The target is ferredoxin from Eubacteriales.

Target sequence: MKTLAELAEIREKNKNKIALRHGLNNIRIVVGMGTCGIAAGARDVLGTFVDEINGTDLIETVTVTQSGCMGDCENEPVVQIIMPEKETVTYVHMNADKAKEVVSQHIKGGCPVAEYMKK

Starting nanobody, numbered sequentially: QVQLQESGGGLVQAGGSLRLSCAASGNIFSILIMGWYRQAPGKERELVAGITLRGRTRYADSVKGRFTISRDNAKNTVYLQMNSLKPEDTAVYYCAVDFRVRGYGGGEYEYWGQGTQVTVSS

Modelled complex:
Amino acid sequence: MKTLAELAEIREKNKNKIALRHGLNNIRIVVGMGTCGIAAGARDVLGTFVDEINGTDLIETVTVTQSGCMGDCENEPVVQIIMPEKETVTYVHMNADKAKEVVSQHIKGGCPVAEYMKK
Amino acid sequence: QVQLQESGGGLVQAGGSLRLSCAASGNIFSILIMGWYRQAPGKERELVAGITLRGRTRYADSVKGRFTISRDNAKNTVYLQMNSLKPEDTAVYYCAVDFRVRGYGGGEYEYWGQGTQVTVSS
Repeated sequence: MKTLAELAEIREKNKNKIALRHGLNNIRIVVGMGTCGIAAGARDVLGTFVDEINGTDLIETVTVTQSGCMGDCENEPVVQIIMPEKETVTYVHMNADKAKEVVSQHIKGGCPVAEYMKK
Repeated sequence: QVQLQESGGGLVQAGGSLRLSCAASGNIFSILIMGWYRQAPGKERELVAGITLRGRTRYADSVKGRFTISRDNAKNTVYLQMNSLKPEDTAVYYCAVDFRVRGYGGGEYEYWGQGTQVTVSS
């Protein structure tokens, strides 16, 4: 007999698989590449997102892009996660390790990483 | 806006080597992915090799161990070293680059070169 926790895990796993397979979400990861951001390490953040998405199943639903200055130098490197019909999530003071956590928890898991969000 | 200049194609005997290069110009953003595709007569265009901004590589199974992709970010140039060439490697080879990462498996890269012919004689 499956426990309630096991059934909930199976349900969540299937929901994420269906969303990815249907291509219903065009998720955009945008890394700010203004002068301040680059000096703070934005290129490394960008390259980390590229490596985490390119050559994986996520490529079918996730786009990694770069932008010019986002006008928020004190918070750079800045990353925006844009999902259809959801509010844009802005992450600040990003680095390579935090980028990997955002991919795992937010992109794959559907749960924004509240600790890194802009306040 | 972005121009790609390919070089290094030609005629070579089976077992030989060629080095392709492709220089990109005309954009200030980082090129996130670069790749080489090939198309033989009567066949679909296929990925040969790809490389990311930080140097992570991918290869078609048919060329793995024989071909090596590399890039020089200072020159915005991608290279394909092709060793142990076989007649079935004969194709037009295309350089492609993109300033974003998106569904490239059946999708189009943003910018493509004109192609360079590689012919491998038996």

All structures and outcomes here were predicted by computation, and none was confirmed by experiment.

## Design 1

R54S and R58S, both in CDR2, made the starting nanobody far less likely to bind, by the model. Binder Arg54 had formed a salt bridge with target Asp44 and a hydrogen bond with Thr48, while binder Arg58 had no steady contact. Serine may be too short here, but the variant could not be placed reliably.

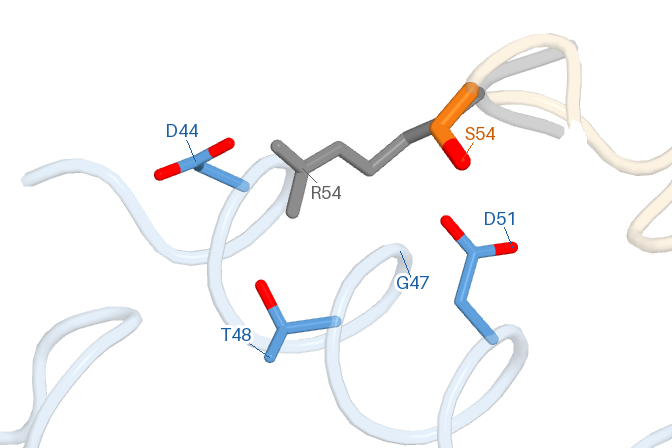
R54S laid onto the earlier pose near target Asp44 and Thr48, with the old side chain gray, the new one orange and target residues blue. Throughout, dashed lines are the polar contacts of just the one model drawn; the text counts only contacts that most of the models share.

## Design 2

L32V in CDR1 and T52H in CDR2 were expected to reduce affinity sharply. Binder Leu32 had rested on target Leu46, Val50 and Val64, and binder Thr52 had hydrogen-bonded to target Asp51. No dependable pose emerged; valine may underfill the hydrophobic patch, or histidine may crowd its edge.

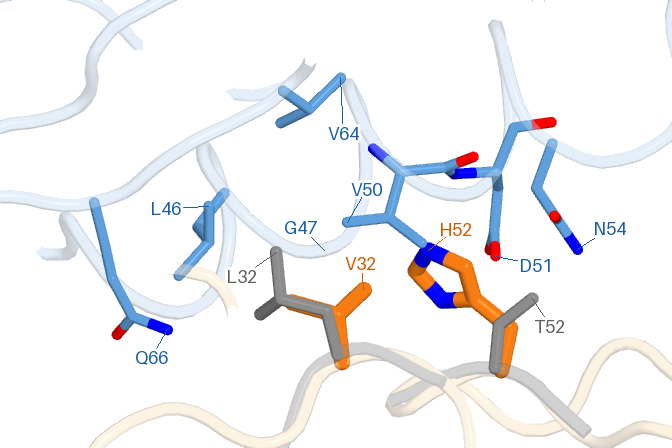
T52H and L32V laid onto the earlier pose beside target Leu46, Val50 and Asp51.

## Design 3

With S30N in CDR1 and R100G in CDR3, predicted binding became much less likely. Binder Asn30 added hydrogen bonds to target Arg43 and Gln66, but glycine gave up the arginine's packing against target Thr63 and Thr65. The binder shifted, and its Val101 lost a backbone hydrogen bond to target Val64, perhaps because glycine loosened the loop.

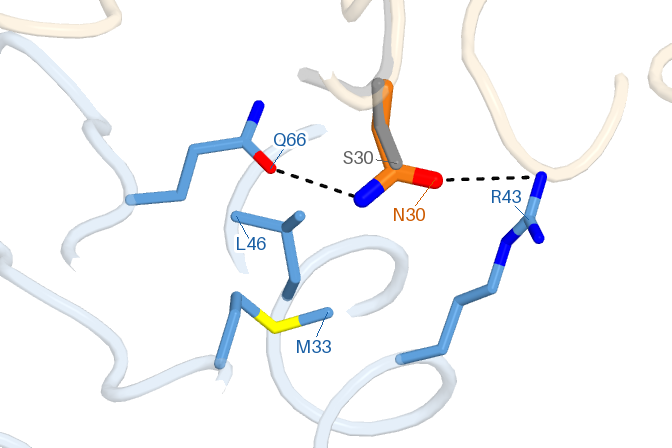
S30N near target Arg43 and Gln66, with the old binder laid onto the new pose.

## Design 4

L53H in CDR2 and G103Q in CDR3 greatly reduced expected affinity. Binder Leu53 had only grazed target Arg43 and Gly47, while binder Gly103 had made a backbone hydrogen bond with target Ile59. That geometry may need glycine, though the variant gave no trustworthy pose to check.

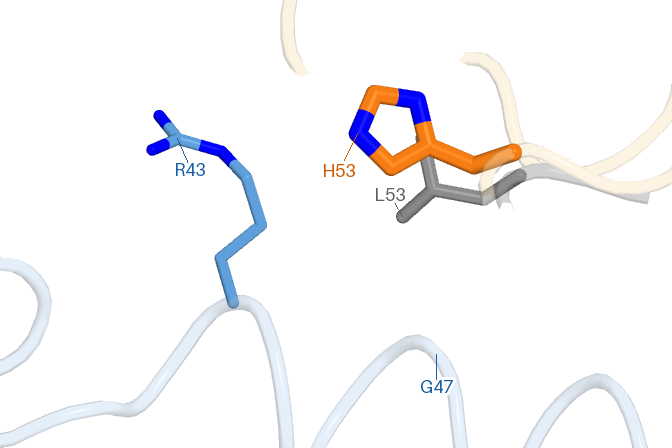
L53H laid onto the earlier pose beside target Arg43 and Gly47.

## Design 5

S30F in CDR1 and R56K in CDR2 made the nanobody more likely to bind, by the model, and this became the running best. Binder Phe30 kept the backbone hydrogen bond to target Gln66 and added packing against Met33, Arg43 and Leu46. Binder Lys56 held target Asp51 as arginine had. The ring's new nonpolar contacts plausibly outweighed the loss of binder Arg54's salt bridge, although neither substitution was tested alone.

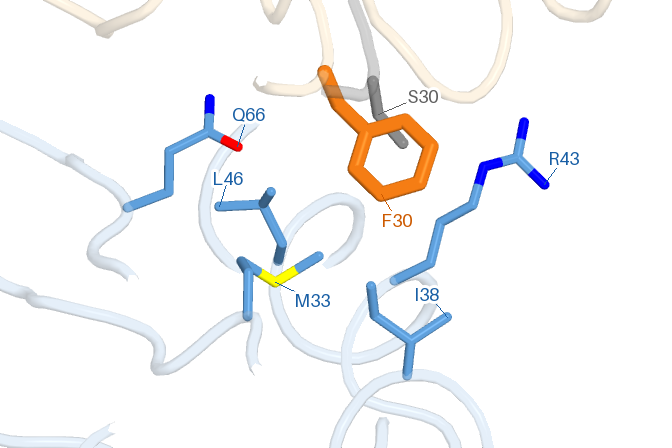
S30F among target Met33, Arg43 and Leu46.

## Design 6

I33A in CDR1 and L53S in CDR2 were expected to reduce affinity greatly. Binder Ile33 had leaned on target Asn54, and binder Leu53 had brushed the target helix at Arg43, Leu46 and Gly47. The pose became uncertain. Shrinking both side chains may have removed support for the loops as well as these modest contacts.

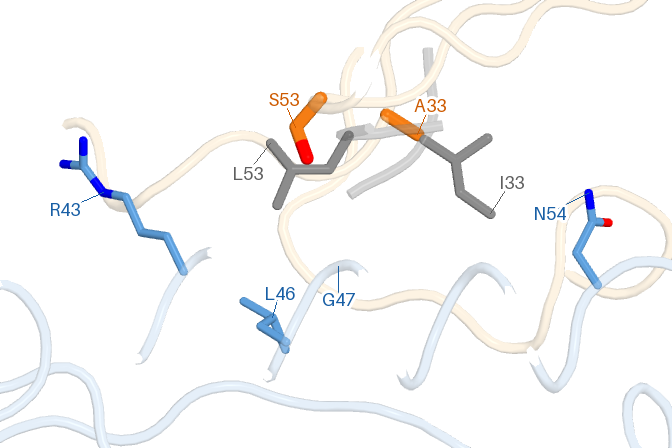
L53S and I33A near target Arg43, Gly47 and Asn54.

## Design 7

R54K in CDR2 and E110D in CDR3 enhanced predicted affinity, and both were carried forward. Binder Lys54 restored the salt bridge to target Asp44 while keeping the contacts with Gly47 and Thr48; binder position 110 made no steady contact before or after. Elsewhere, binder Gly103 regained its bond to target Ile59, and binder Lys56 lost its bond to the backbone of target Asp51. The gain cannot be assigned to any one change.

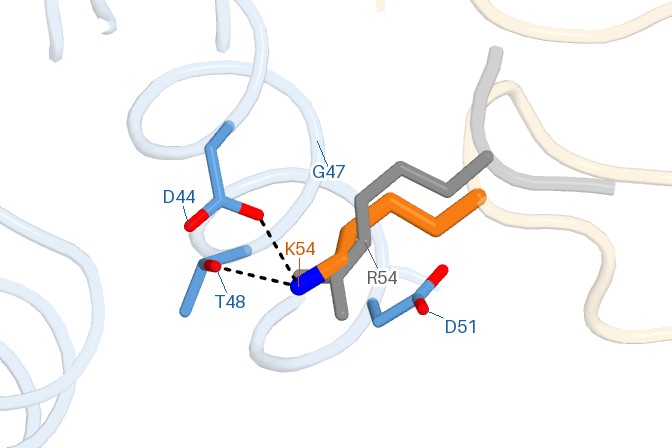
R54K beside target Asp44, Gly47 and Thr48.

## Design 8

I33A in CDR1 and V101L in CDR3 left the design less likely to bind than the running best, by the model. Alanine lost a faint contact with target Asn54. Binder Leu101 kept valine's contacts with target Val50, Asn54 and Val64 and also reached Ile53 and Ile59, but the pose moved, so the extra bulk may have compromised the fit.

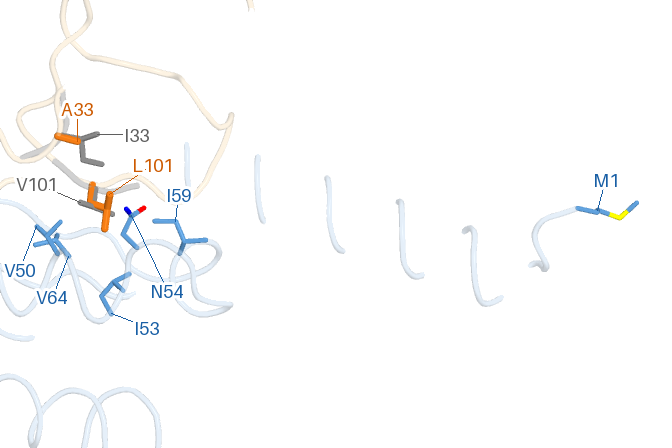
V101L and I33A near target Val50, Ile53, Asn54 and Val64.

## Design 9

F29S in CDR1 and G103I in CDR3 brought a large drop in expected affinity. Binder Phe29 had covered target Gln66, Ser67 and Gly68, whereas serine reached only Gln66. In a shifted pose, binder Ile103 lay against target Glu60 without the backbone bond to Ile59. Either loss could have mattered.

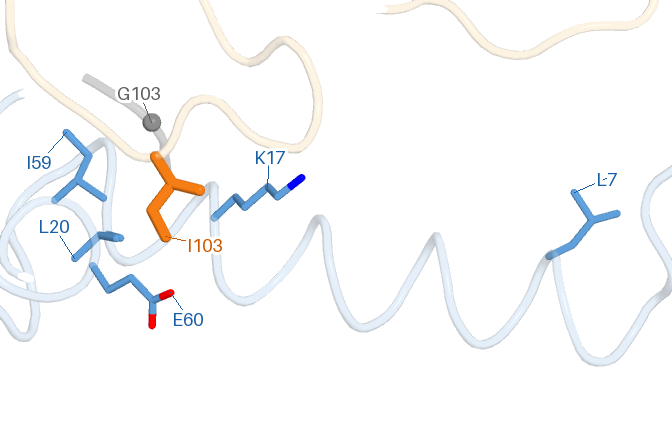
G103I beside target Ile59 and Glu60.

## Design 10

F29N in CDR1 and K54Y in CDR2 made binding far less likely, by the model. The first removed the ring lying along target Gln66 to Gly68, and the second removed the charge paired with target Asp44. Without a reliable pose, the effect of each remained unclear.

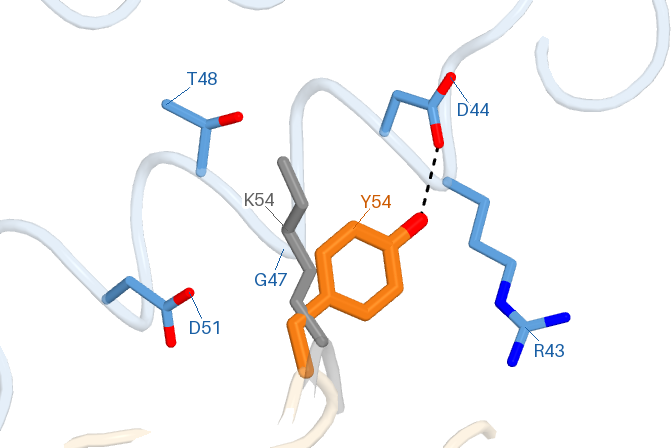
K54Y near target Asp44, Gly47 and Thr48.

## Design 11

T52I in CDR2 and G106D in CDR3 were expected to reduce affinity severely, and no convincing pose was found. Binder Thr52 had touched target Val50 and hydrogen-bonded to Asp51, a bond isoleucine's side chain cannot make. Binder Gly106 had no steady contact, but aspartate there could have altered the loop.

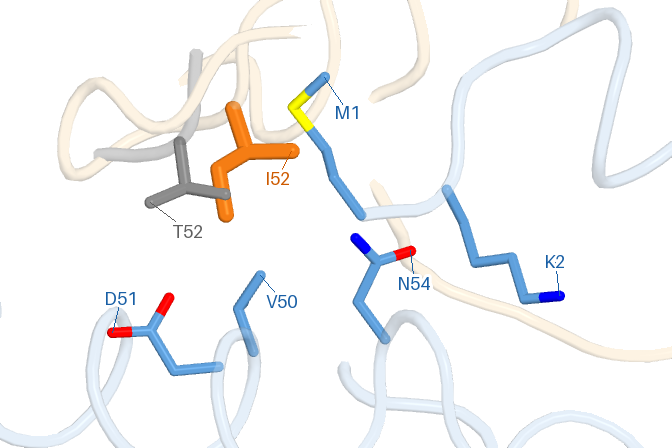
T52I beside target Val50, Asp51 and Asn54.

## Design 12

F99V and Y104W, both in CDR3, reduced predicted affinity. Binder Val99 preserved the backbone hydrogen bond to target Gln66, while the larger ring at binder position 104 moved from target Asn14 to Lys17 and Leu20. The binder shifted, its Val101 trading target Asn54 for Ile59. These contacts do not clearly explain the decline.

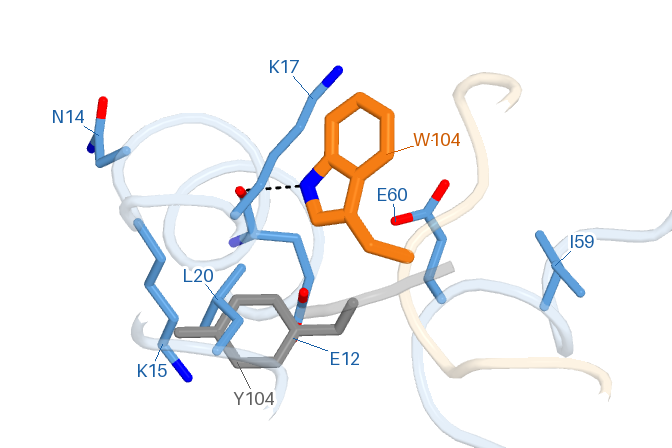
Y104W near target Asn14, Lys17 and Leu20.

## Design 13

F30S and K54R, which restored two starting residues, made modelled binding less likely. Binder Ser30 kept the backbone bond to target Gln66 but lost the ring's packing against Met33, Ile38 and Arg43. In the altered pose, binder Arg54 lacked lysine's salt bridge to target Asp44, so either reversal could have contributed.

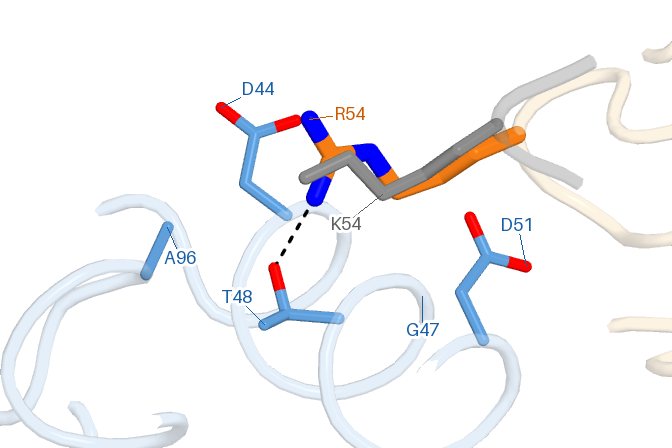
K54R beside target Asp44, Gly47 and Thr48.

## Design 14

L32I in CDR1 and T57K in CDR2 were expected to reduce affinity by a wide margin. Binder Ile32 still met target Leu46 and Val50, and binder position 57 still had no steady partner, so the local contacts explain little. The pose did shift, breaking binder Gly103's bond to target Ile59 while restoring binder Lys56's bond to target Asp51.

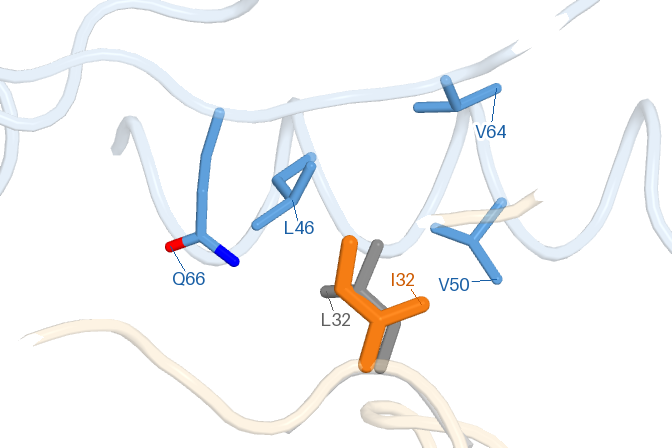
L32I against target Leu46 and Val50.

## Design 15

F30S and I33V, both in CDR1, made the nanobody less likely to bind, by the model. Valine skimmed target Asn54 as isoleucine had, whereas serine again gave up target Met33, Ile38 and Arg43, and the pose moved. A second decline with F30S suggested that the ring mattered, without isolating it.

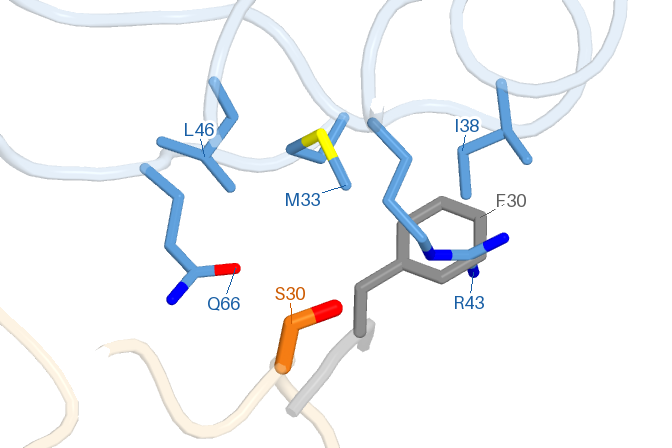
F30S near target Met33, Ile38 and Arg43.

## Design 16

K54Y in CDR2 and V101I in CDR3 cut expected affinity steeply and left the pose unresolved. Binder Lys54 had lain over target Gly47 and paired with Asp44, and binder Val101 had nestled among target Val50, Asn54 and Val64. Either replacement may have been too bulky for its site.

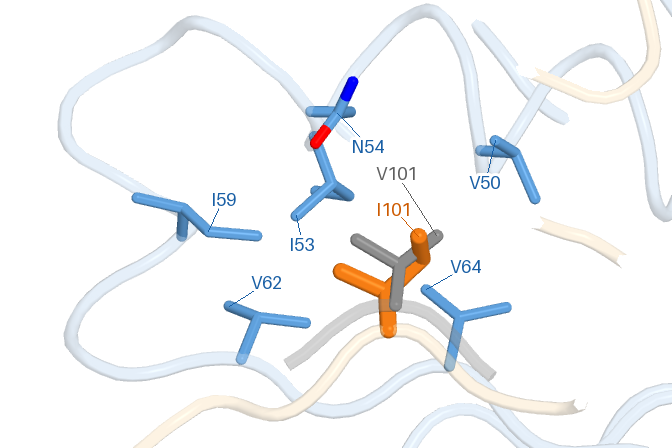
V101I among target Val50, Asn54 and Val64.

## Design 17

K54L in CDR2 and D98S in CDR3 were expected to enhance affinity, and both were kept. Binder Leu54 stayed against target Gly47 but gave up the bonds to Asp44 and Thr48, so the salt bridge was dispensable here. Binder position 98 had no steady contact in either form. The pose shifted, and binder Val101 gained packing against target Ile59. Leucine may suit the flat helix surface at glycine, or serine may have let CDR3 settle differently.

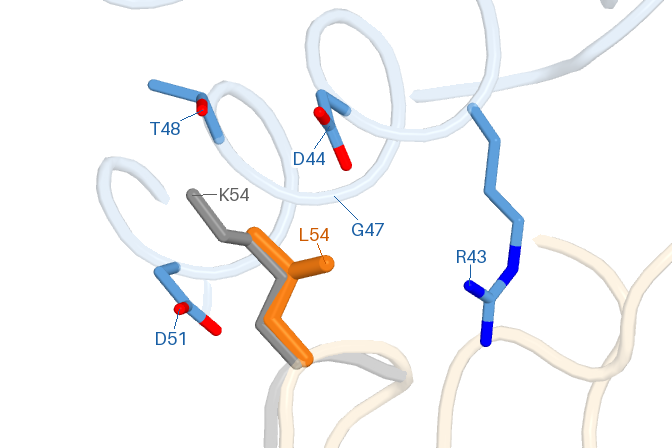
K54L beside target Asp44, Gly47 and Thr48.

## What this target wants

Design 17 was the best overall and far more likely to bind than the start, by the model. It carried S30F, R54L, R56K, D98S and E110D.

Final sequence: QVQLQESGGGLVQAGGSLRLSCAASGNIFFILIMGWYRQAPGKERELVAGITLLGKTRYADSVKGRFTISRDNAKNTVYLQMNSLKPEDTAVYYCAVSFRVRGYGGGEYDYWGQGTQVTVSS

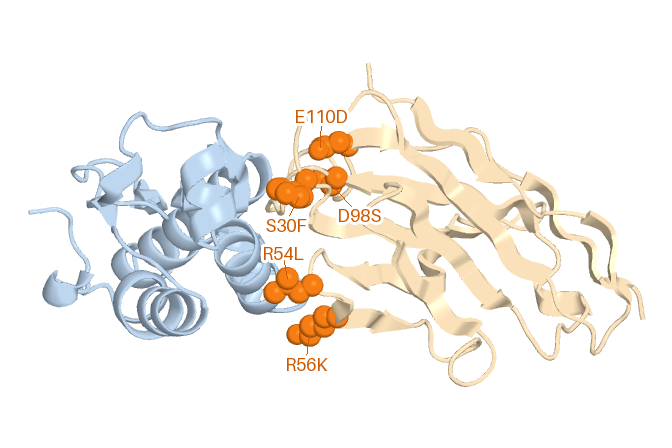
The final complex, with the target pale blue, the binder pale orange and side chains that differ from the start as orange spheres.

The predictions favor hydrophobic packing held in register by backbone hydrogen bonds. In CDR1, that means aromatic rings at binder positions 29 and 30, the first over target Gln66 and Ser67 and the second against target Met33, Ile38 and Arg43, with binder Leu32 on target Leu46 and Val50. In CDR2, they favor a small hydrogen-bonding Thr52 facing target Asp51, and leucines at binder positions 53 and 54 over target Gly47. In CDR3, the backbones of Phe99, Val101 and Gly103 bond to target Gln66, Val64 and Ile59, respectively.

Designs fared worse in the predictions when they stripped the CDR1 rings, shrank binder Ile33 or Arg100, replaced binder Leu32, Thr52 or Leu53, enlarged binder Val101 or Gly103, or put serine or tyrosine at binder position 54. These are the changes to avoid, though each is an inference because every substitution came paired with another.